Reading an antibody interface with an SCP domain-containing protein

A site built largely from loops, with aromatic rings set among small polar residues and exposed backbone, poses a double problem. A binder must cover the rings without crowding them, and it must supply hydrogen bonds to the polar groups it shields from water. Here the site belongs to an SCP domain-containing protein from Actinomycetes, and the binder is an antibody Fv. Nothing was measured: every structure and every effect on binding is a computed prediction.

Target sequence: MNSQRSKAGCRAVRANSALQTAAQRHSADMAAKDYFSHTSKDGRTFADRIRAAGYRGSTIGENIAAGQSTASAVMRSWMASSGHRANILNCSFTALGVGHATGGSYGHYWTQDFGG

Starting design: VH: EVQLLESGGGLVQPGGSLRLSCAASGFPVSSDRMSWVRQAPGKGLEWVSSISRGNGKTYYADSVKGRFTISRDNSKNTLYLQMNSLRAEDTAVYYCARFVLSFDSNPTDQPVWGQGTTVTVSS VL: QAVLTQPASLSASPGASASLTCTLRSGISVGDRIIYWYQQKPGSPPQYLLRYNDDDHKQQGSGVPSRFSGSKDASANAGILLISGLQSEDEADYYCMILEKSRDVFGGGTKLTVL

In silico complex, binder last:
């Protein structure tokens, strides 16, 4: 993550506990309820989840992935997608939380929540 | 360069057994979900069984549960389907398939099908 | 109560477009599933065409022409395979697939005729 941001001229992101909680909860929910979406089954957006976990920044973003069994494979997939890469290389972000859960039909569910 | 090659099909009597093999090349057979999918003459595709990557958890269609067993041998890079108590309705072309679940820019990380092997159950 | 429903047949003229639908049953939202598409010609195994979840989660199969594309119609709860600029070699059976409850679930297939 931070290696790619450095190449783009961005400062490193730092782990944030509220973003980590939101990301982990979403990955676990997707695995448990067997779905793949930025929107929770109860209609909450990623912004709603991040706020519920206690993060108060207004600059936020989210990447999700399903199926990859390692963080390096997930990062490779996200960097190959322009929308996901744009979040990773957004220099306005300073904070990150990452979630990973196993289960569901796709086996692995990943969430990156960004904050600025 | 990613290839799947099935073998072991043939003619068998009802109640008999066959073991199908699927030799994988270009990727480790344990790295992805692997499936057996069959197609009866003139019919559509029917999922038979799958084995998950890594831990090897197995799944079966209701129509074959208790009669068929999917397995793999990582040292031979081969997937197997042991078929017991065969019935006439099991007559089909059996395909081995790799189903890639992740999105990756690597062109070798996509779903692949074998050529199929024919099983005929007839008395 | 089939999990995936596809029309049995569809016809279209050379050069036109064909829109092949894959409708998920009530209780499974198309927004929640990656839709896989396969082409099968007579006497041949199925071949992977593409998969689609959204514009950020999609893949064109290697060697599959760009005139094949995937999308979703949320109001119809359906995955869509669009084939534009139809050619005679596009005449084939087309299957959709999802993963549901850890099973590979196929549609019944659509026979596309190009006339």

Numbering is sequential along each chain and follows no antibody scheme. Binder residues are marked VH or VL, and unmarked residues belong to the target. Each trial mutates the running best, initially the starting design.

VH S102D, placed in CDR-H3, is predicted to leave binding about where it was. Aspartate rests against Gly67 and Gln68 as serine does and adds a hydrogen bond to the Gln68 backbone, while VL Ile34 loses its backbone bond to Tyr106. Gain and loss may cancel, and the mutation is not kept.

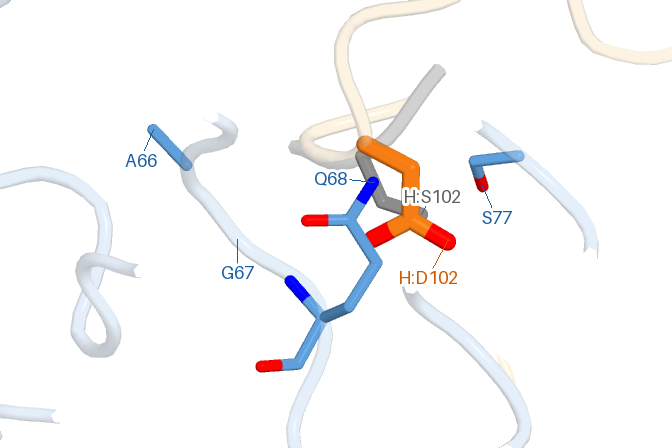
VH S102D near Gly67 and Gln68, with the old side chain gray, the new one orange and target residues blue. Dashes in these pictures mark polar contacts in a single prediction; the description keeps to bonds found in a majority of the models.

Once VL I34T is made, the binder is expected to grip more loosely. This CDR-L1 isoleucine lies against Tyr106 and hydrogen-bonds to it through the backbone. The threonine variant cannot be placed reliably, but a smaller, more polar side chain plausibly covers the ring less well.

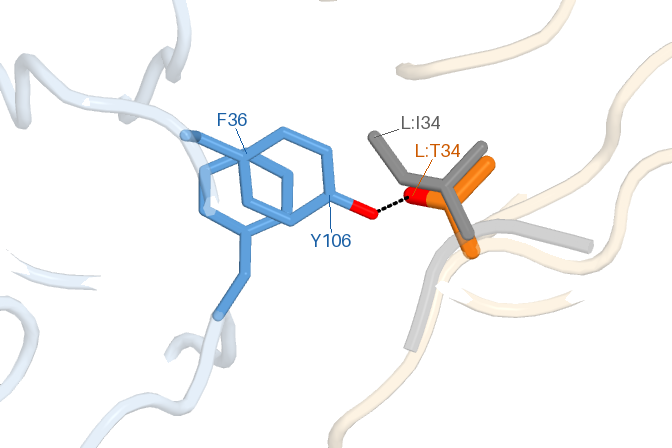
VL I34T beside Phe36 and Tyr106.

The VH L101Q + VL H57R variant has far weaker predicted binding. VH Leu101 in CDR-H3 normally touches Tyr106. VL His57 in CDR-L2 nestles among Phe36, Ile64 and His84, hydrogen-bonding to His84 and the Ile64 backbone. No dependable arrangement emerges for the variant. Glutamine may be too polar or arginine too long, and the trial cannot separate them.

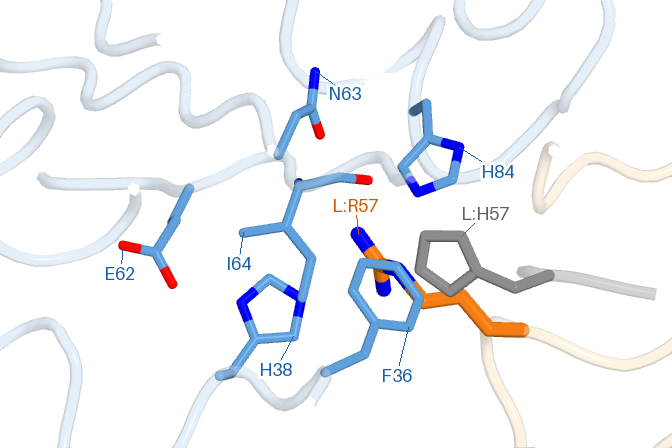
VL H57R with Phe36, Ile64 and His84.

VL R33K, in CDR-L1, shifts predicted binding favorably. Lysine retains arginine's hydrogen bond to the Asp34 backbone and adds a salt bridge to its side chain. That charge pairing may outweigh the loss of the VL Ile34 backbone bond to Tyr106. This becomes the running best.

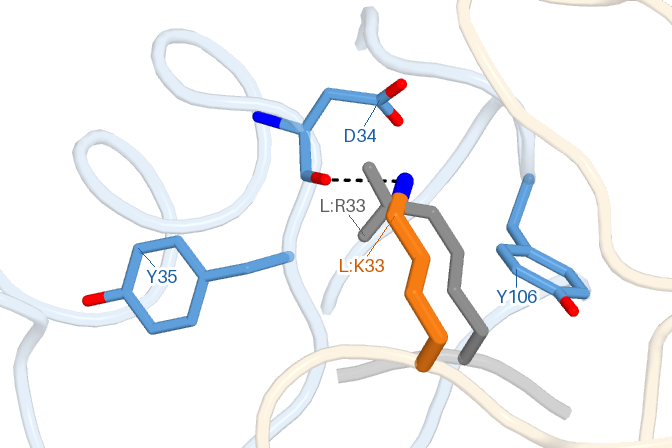
VL R33K near Asp34, Tyr35 and Tyr106.

With VH F103H + VL G31L, the modelled grip loosens. In CDR-H3, VH Phe103 makes a backbone hydrogen bond to Ser77, whereas histidine settles against Phe36 and Ala65. VL position 31 in CDR-L1 only grazes Phe36 and Ser37 either way. VH Asp104 gains a hydrogen bond to Ser77 and VH Ser105 to the Ala80 backbone, but VL Lys33 and VL Lys101 lose theirs to Asp34. The exchange seems costly, though neither mutation can be singled out.

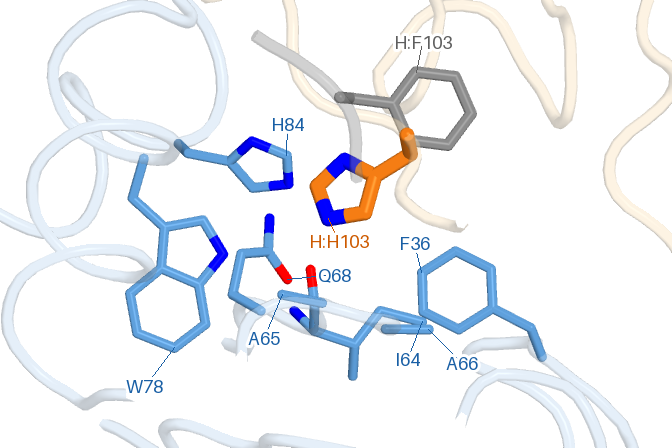
VH F103H with Phe36, Ala65 and neighboring target residues.

The VH D104N variant is expected to bind on par with the running best and is not kept. This CDR-H3 aspartate forms a salt bridge with Arg76 in the starting design, but now only brushes Arg76 and Ser77. Asparagine brushes Ser77 alone, so the charge appears dispensable here.

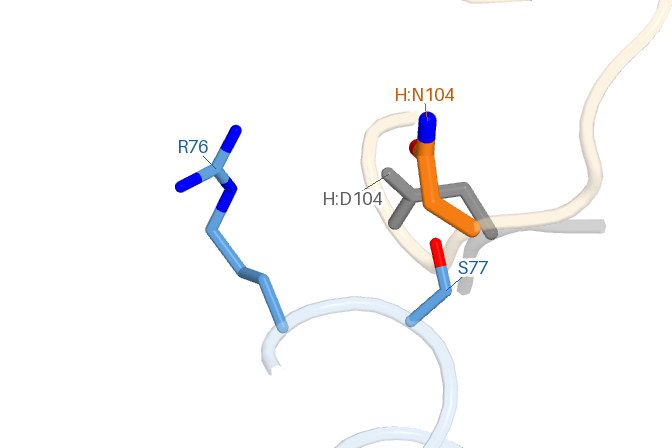
VH D104N near Arg76 and Ser77.

VL S102T, in CDR-L3, shifts predicted binding unfavorably. Serine's backbone hydrogen-bonds to the target's Ser105, while threonine holds no lasting contact. VL Leu99 picks up a backbone bond to Ser105, but VL Lys33 loses its bond to the Asp34 backbone. The added methyl group may disturb the loop's shape.

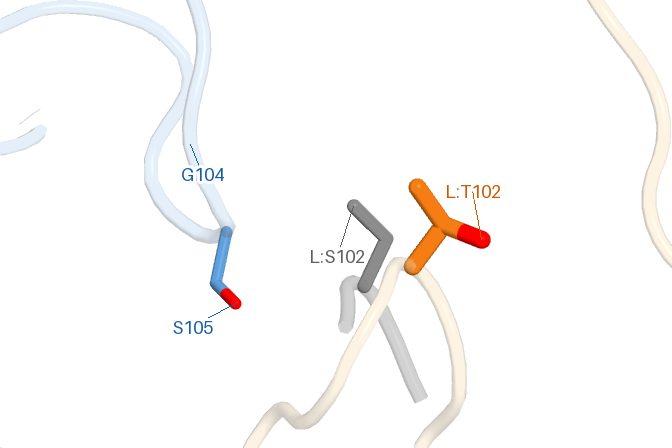
VL S102T beside the target's Gly104 and Ser105.

Once VL N53L is made, the predicted grip is far looser. This CDR-L2 asparagine sits against Phe36, and with leucine the binder's placement becomes uncertain. A hydrophobic group is not automatically a better neighbor for a ring, and the amide's flat shape or polarity may matter.

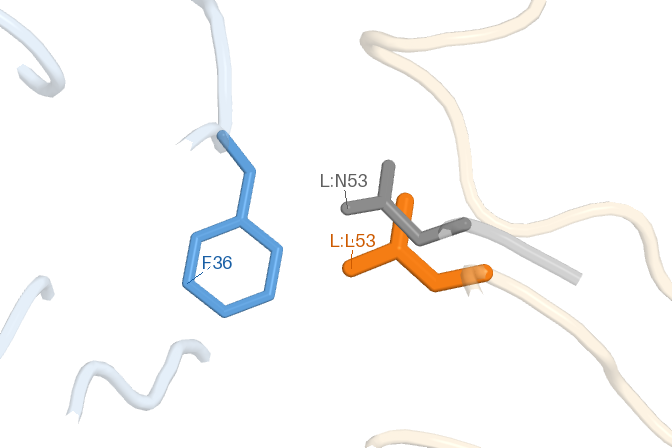
VL N53L next to Phe36.

The VH D109N variant is predicted to bind more strongly and becomes the running best. Neither residue at this CDR-H3 position keeps contact with the target, so contacts do not explain the gain. Removing the charge might affect the loop's conformation.

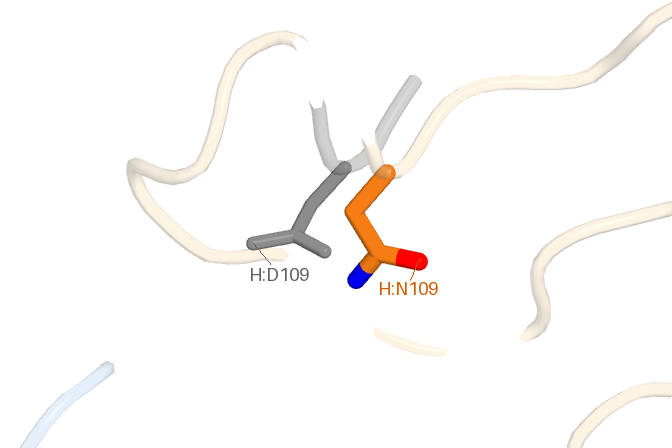
VH D109N, with no target residue close enough to draw.

VH F99I, added to that design, shifts computed binding favorably and is carried forward. This CDR-H3 position also lacks a persistent target contact before and after. An indirect effect on how the loop's base packs is possible, but conjectural.

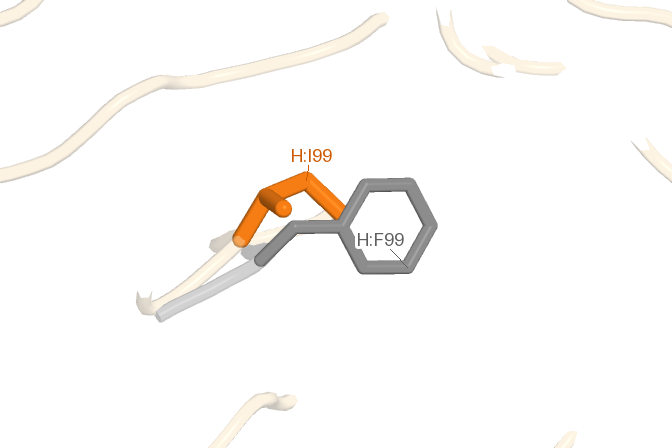
VH F99I, with no target residue within drawing range.

Once VL L99Y is made, the binder is expected to hold far more loosely. Leucine here in CDR-L3 presses against Tyr106, and the variant finds no convincing fit. The larger, rigid ring probably exceeds the available room.

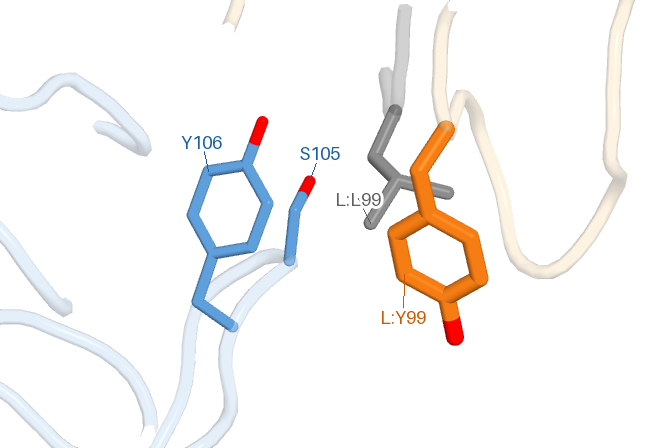
VL L99Y beside the target's Ser105 and Tyr106.

The VH D104L + VL D56H variant shows far weaker predicted binding. VH position 104 stays peripheral, with leucine skimming Gln68 and Ala73 as well as Ser77. In CDR-L2, VL Asp56 rests on His84, whereas histidine only grazes Ser81, Gly83 and His84. VH Phe103 also loses a backbone bond to Gln68. Either mutation, or both, could be responsible.

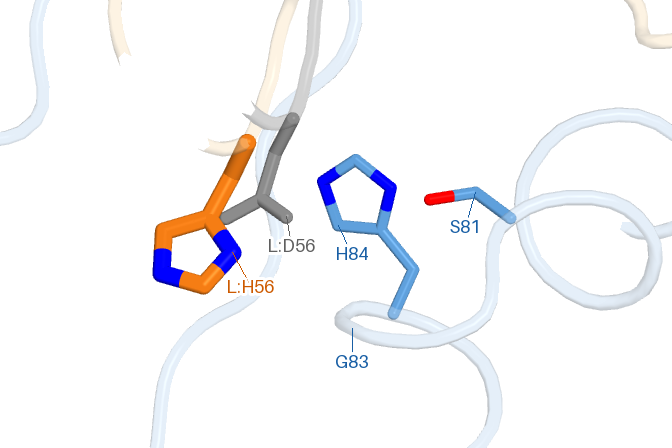
VL D56H near Ser81, Gly83 and His84.

VH S102I + VL L99V moves modelled binding unfavorably. Isoleucine keeps serine's contacts with Gly67 and Gln68, while the shorter valine meets the target's Ser105 instead of Tyr106. VL Asn53 gains a bond to the Phe36 backbone, but VL Ile34 leaves Phe36, and VH Phe103 loses backbone bonds to Gln68 and Ser77. Poorer ring coverage and a displaced CDR-H3 may both contribute.

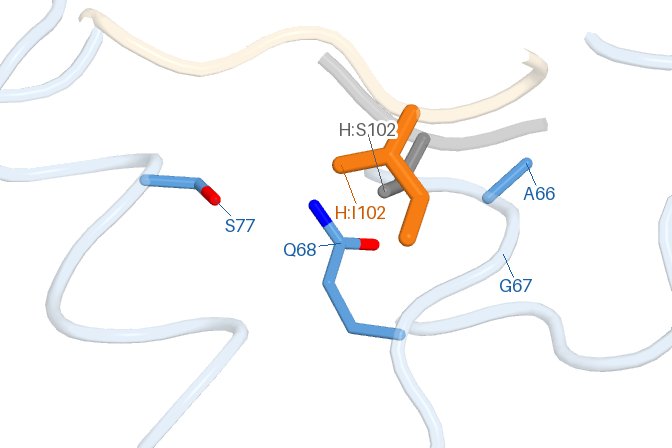
VH S102I with Gly67, Gln68 and Ser77.

Once VH R53P + VL K33N is made, the predicted grip tightens, and both mutations join the running best. VH Arg53 in CDR-H2 gives up its hydrogen bond to the Gly67 backbone, and VL Lys33 its hydrogen bond and salt bridge with Asp34. Neither replacement engages the target steadily, and a VL Ile34 backbone bond to Tyr106, present again beforehand, goes too. However, VL Glu100 no longer sits close to the like-charged Asp34. Relieved repulsion or a loop stiffened by proline might help, but the contacts explain little and neither mutation is tested alone.

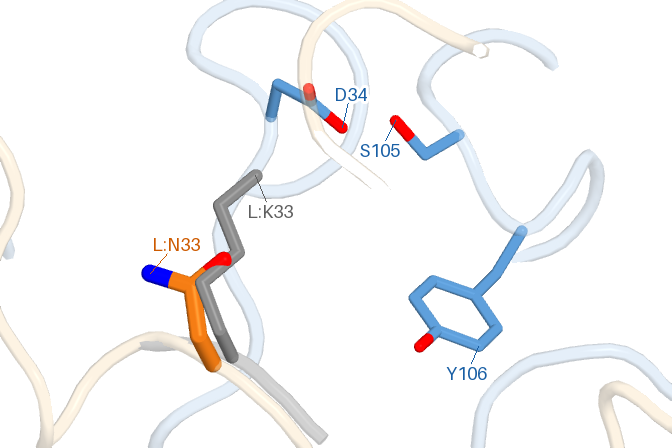
VL K33N near the target's Asp34, Ser105 and Tyr106.

The VL I34F variant is expected to bind far more weakly. Phenylalanine touches Phe36 and Tyr106 just as isoleucine does, so the contacts offer no explanation. Taken with the threonine trial, this suggests a need for both hydrophobicity and a particular size.

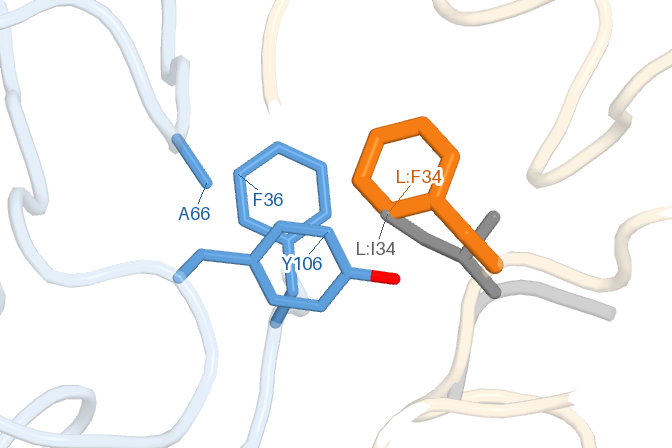
VL I34F with Phe36, Ala66 and Tyr106.

VH S102T leaves predicted binding about unchanged and is not kept. Threonine lies along Gly67 and Gln68 as serine does. Since aspartate is also neutral in effect, this position seems to accept various small polar side chains.

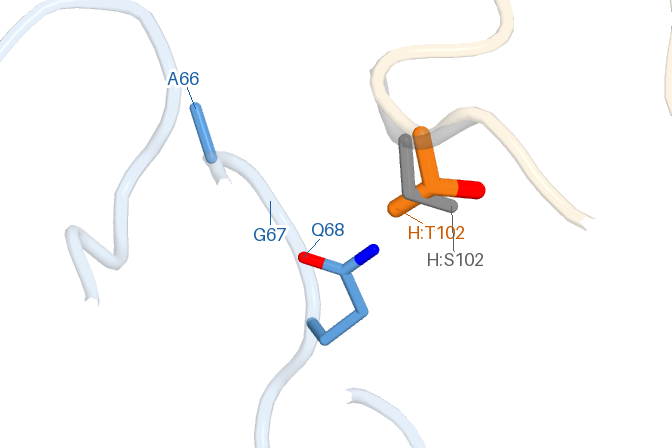
VH S102T beside Ala66, Gly67 and Gln68.

With VL L99R, the computed grip is far looser. Leucine's contact with Tyr106 gives way to a complex that cannot be modelled with confidence. Arginine, like tyrosine, is larger and more polar than leucine, which points to a snug nonpolar space.

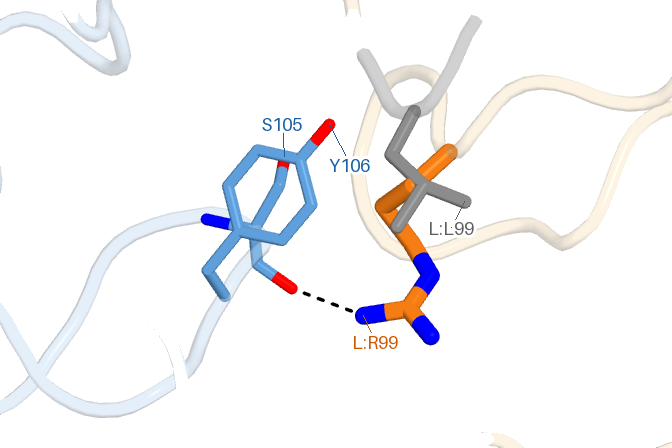
VL L99R near the target's Ser105 and Tyr106.

The overall best design carries VH R53P + VH F99I + VH D109N + VL R33N, the last reached by way of lysine. Its predicted binding is far better than that of the starting design, and its interface is modelled with confidence.

Final design: VH: EVQLLESGGGLVQPGGSLRLSCAASGFPVSSDRMSWVRQAPGKGLEWVSSISPGNGKTYYADSVKGRFTISRDNSKNTLYLQMNSLRAEDTAVYYCARIVLSFDSNPTNQPVWGQGTTVTVSS VL: QAVLTQPASLSASPGASASLTCTLRSGISVGDNIIYWYQQKPGSPPQYLLRYNDDDHKQQGSGVPSRFSGSKDASANAGILLISGLQSEDEADYYCMILEKSRDVFGGGTKLTVL

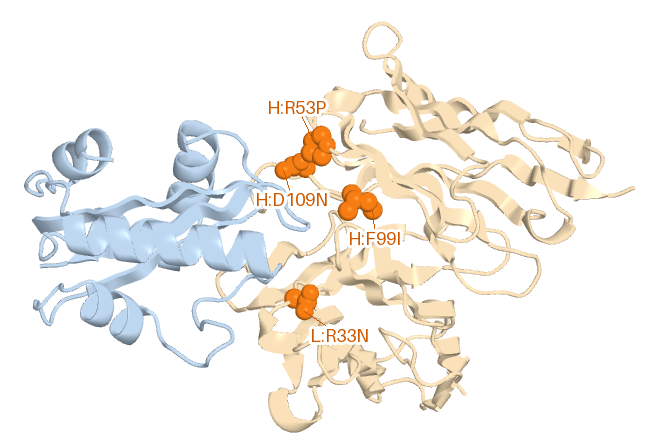
The whole final complex, with the target pale blue, the binder pale orange and side chains that differ from the start as orange spheres.

The predictions favor a binder that fits closely around Phe36 and Tyr106. That means medium-sized aliphatic side chains at VL Ile34 and VL Leu99, and a compact amide at VL Asn53. They also support keeping VH Leu101 on Tyr106, and VL Asp56 and VL His57 on His84, although these are changed only in pairs. VL Asp32, never varied, binds the Phe36 backbone and pairs with Lys41. Backbone hydrogen bonds from VH Phe103, VL Lys101 and VL Ser102 complete the interface, with serine preferred over threonine at the last, while small polar residues suffice at VH position 102.

The favored substitutions all end up without steady target contact: isoleucine at VH 99, asparagine at VH 109, and proline at VH 53 together with asparagine at VL 33. What the predictions disfavor is added bulk or polarity at VL 34 and VL 99, leucine at VL 53, and changes that pull the binder off the target's aromatic rings.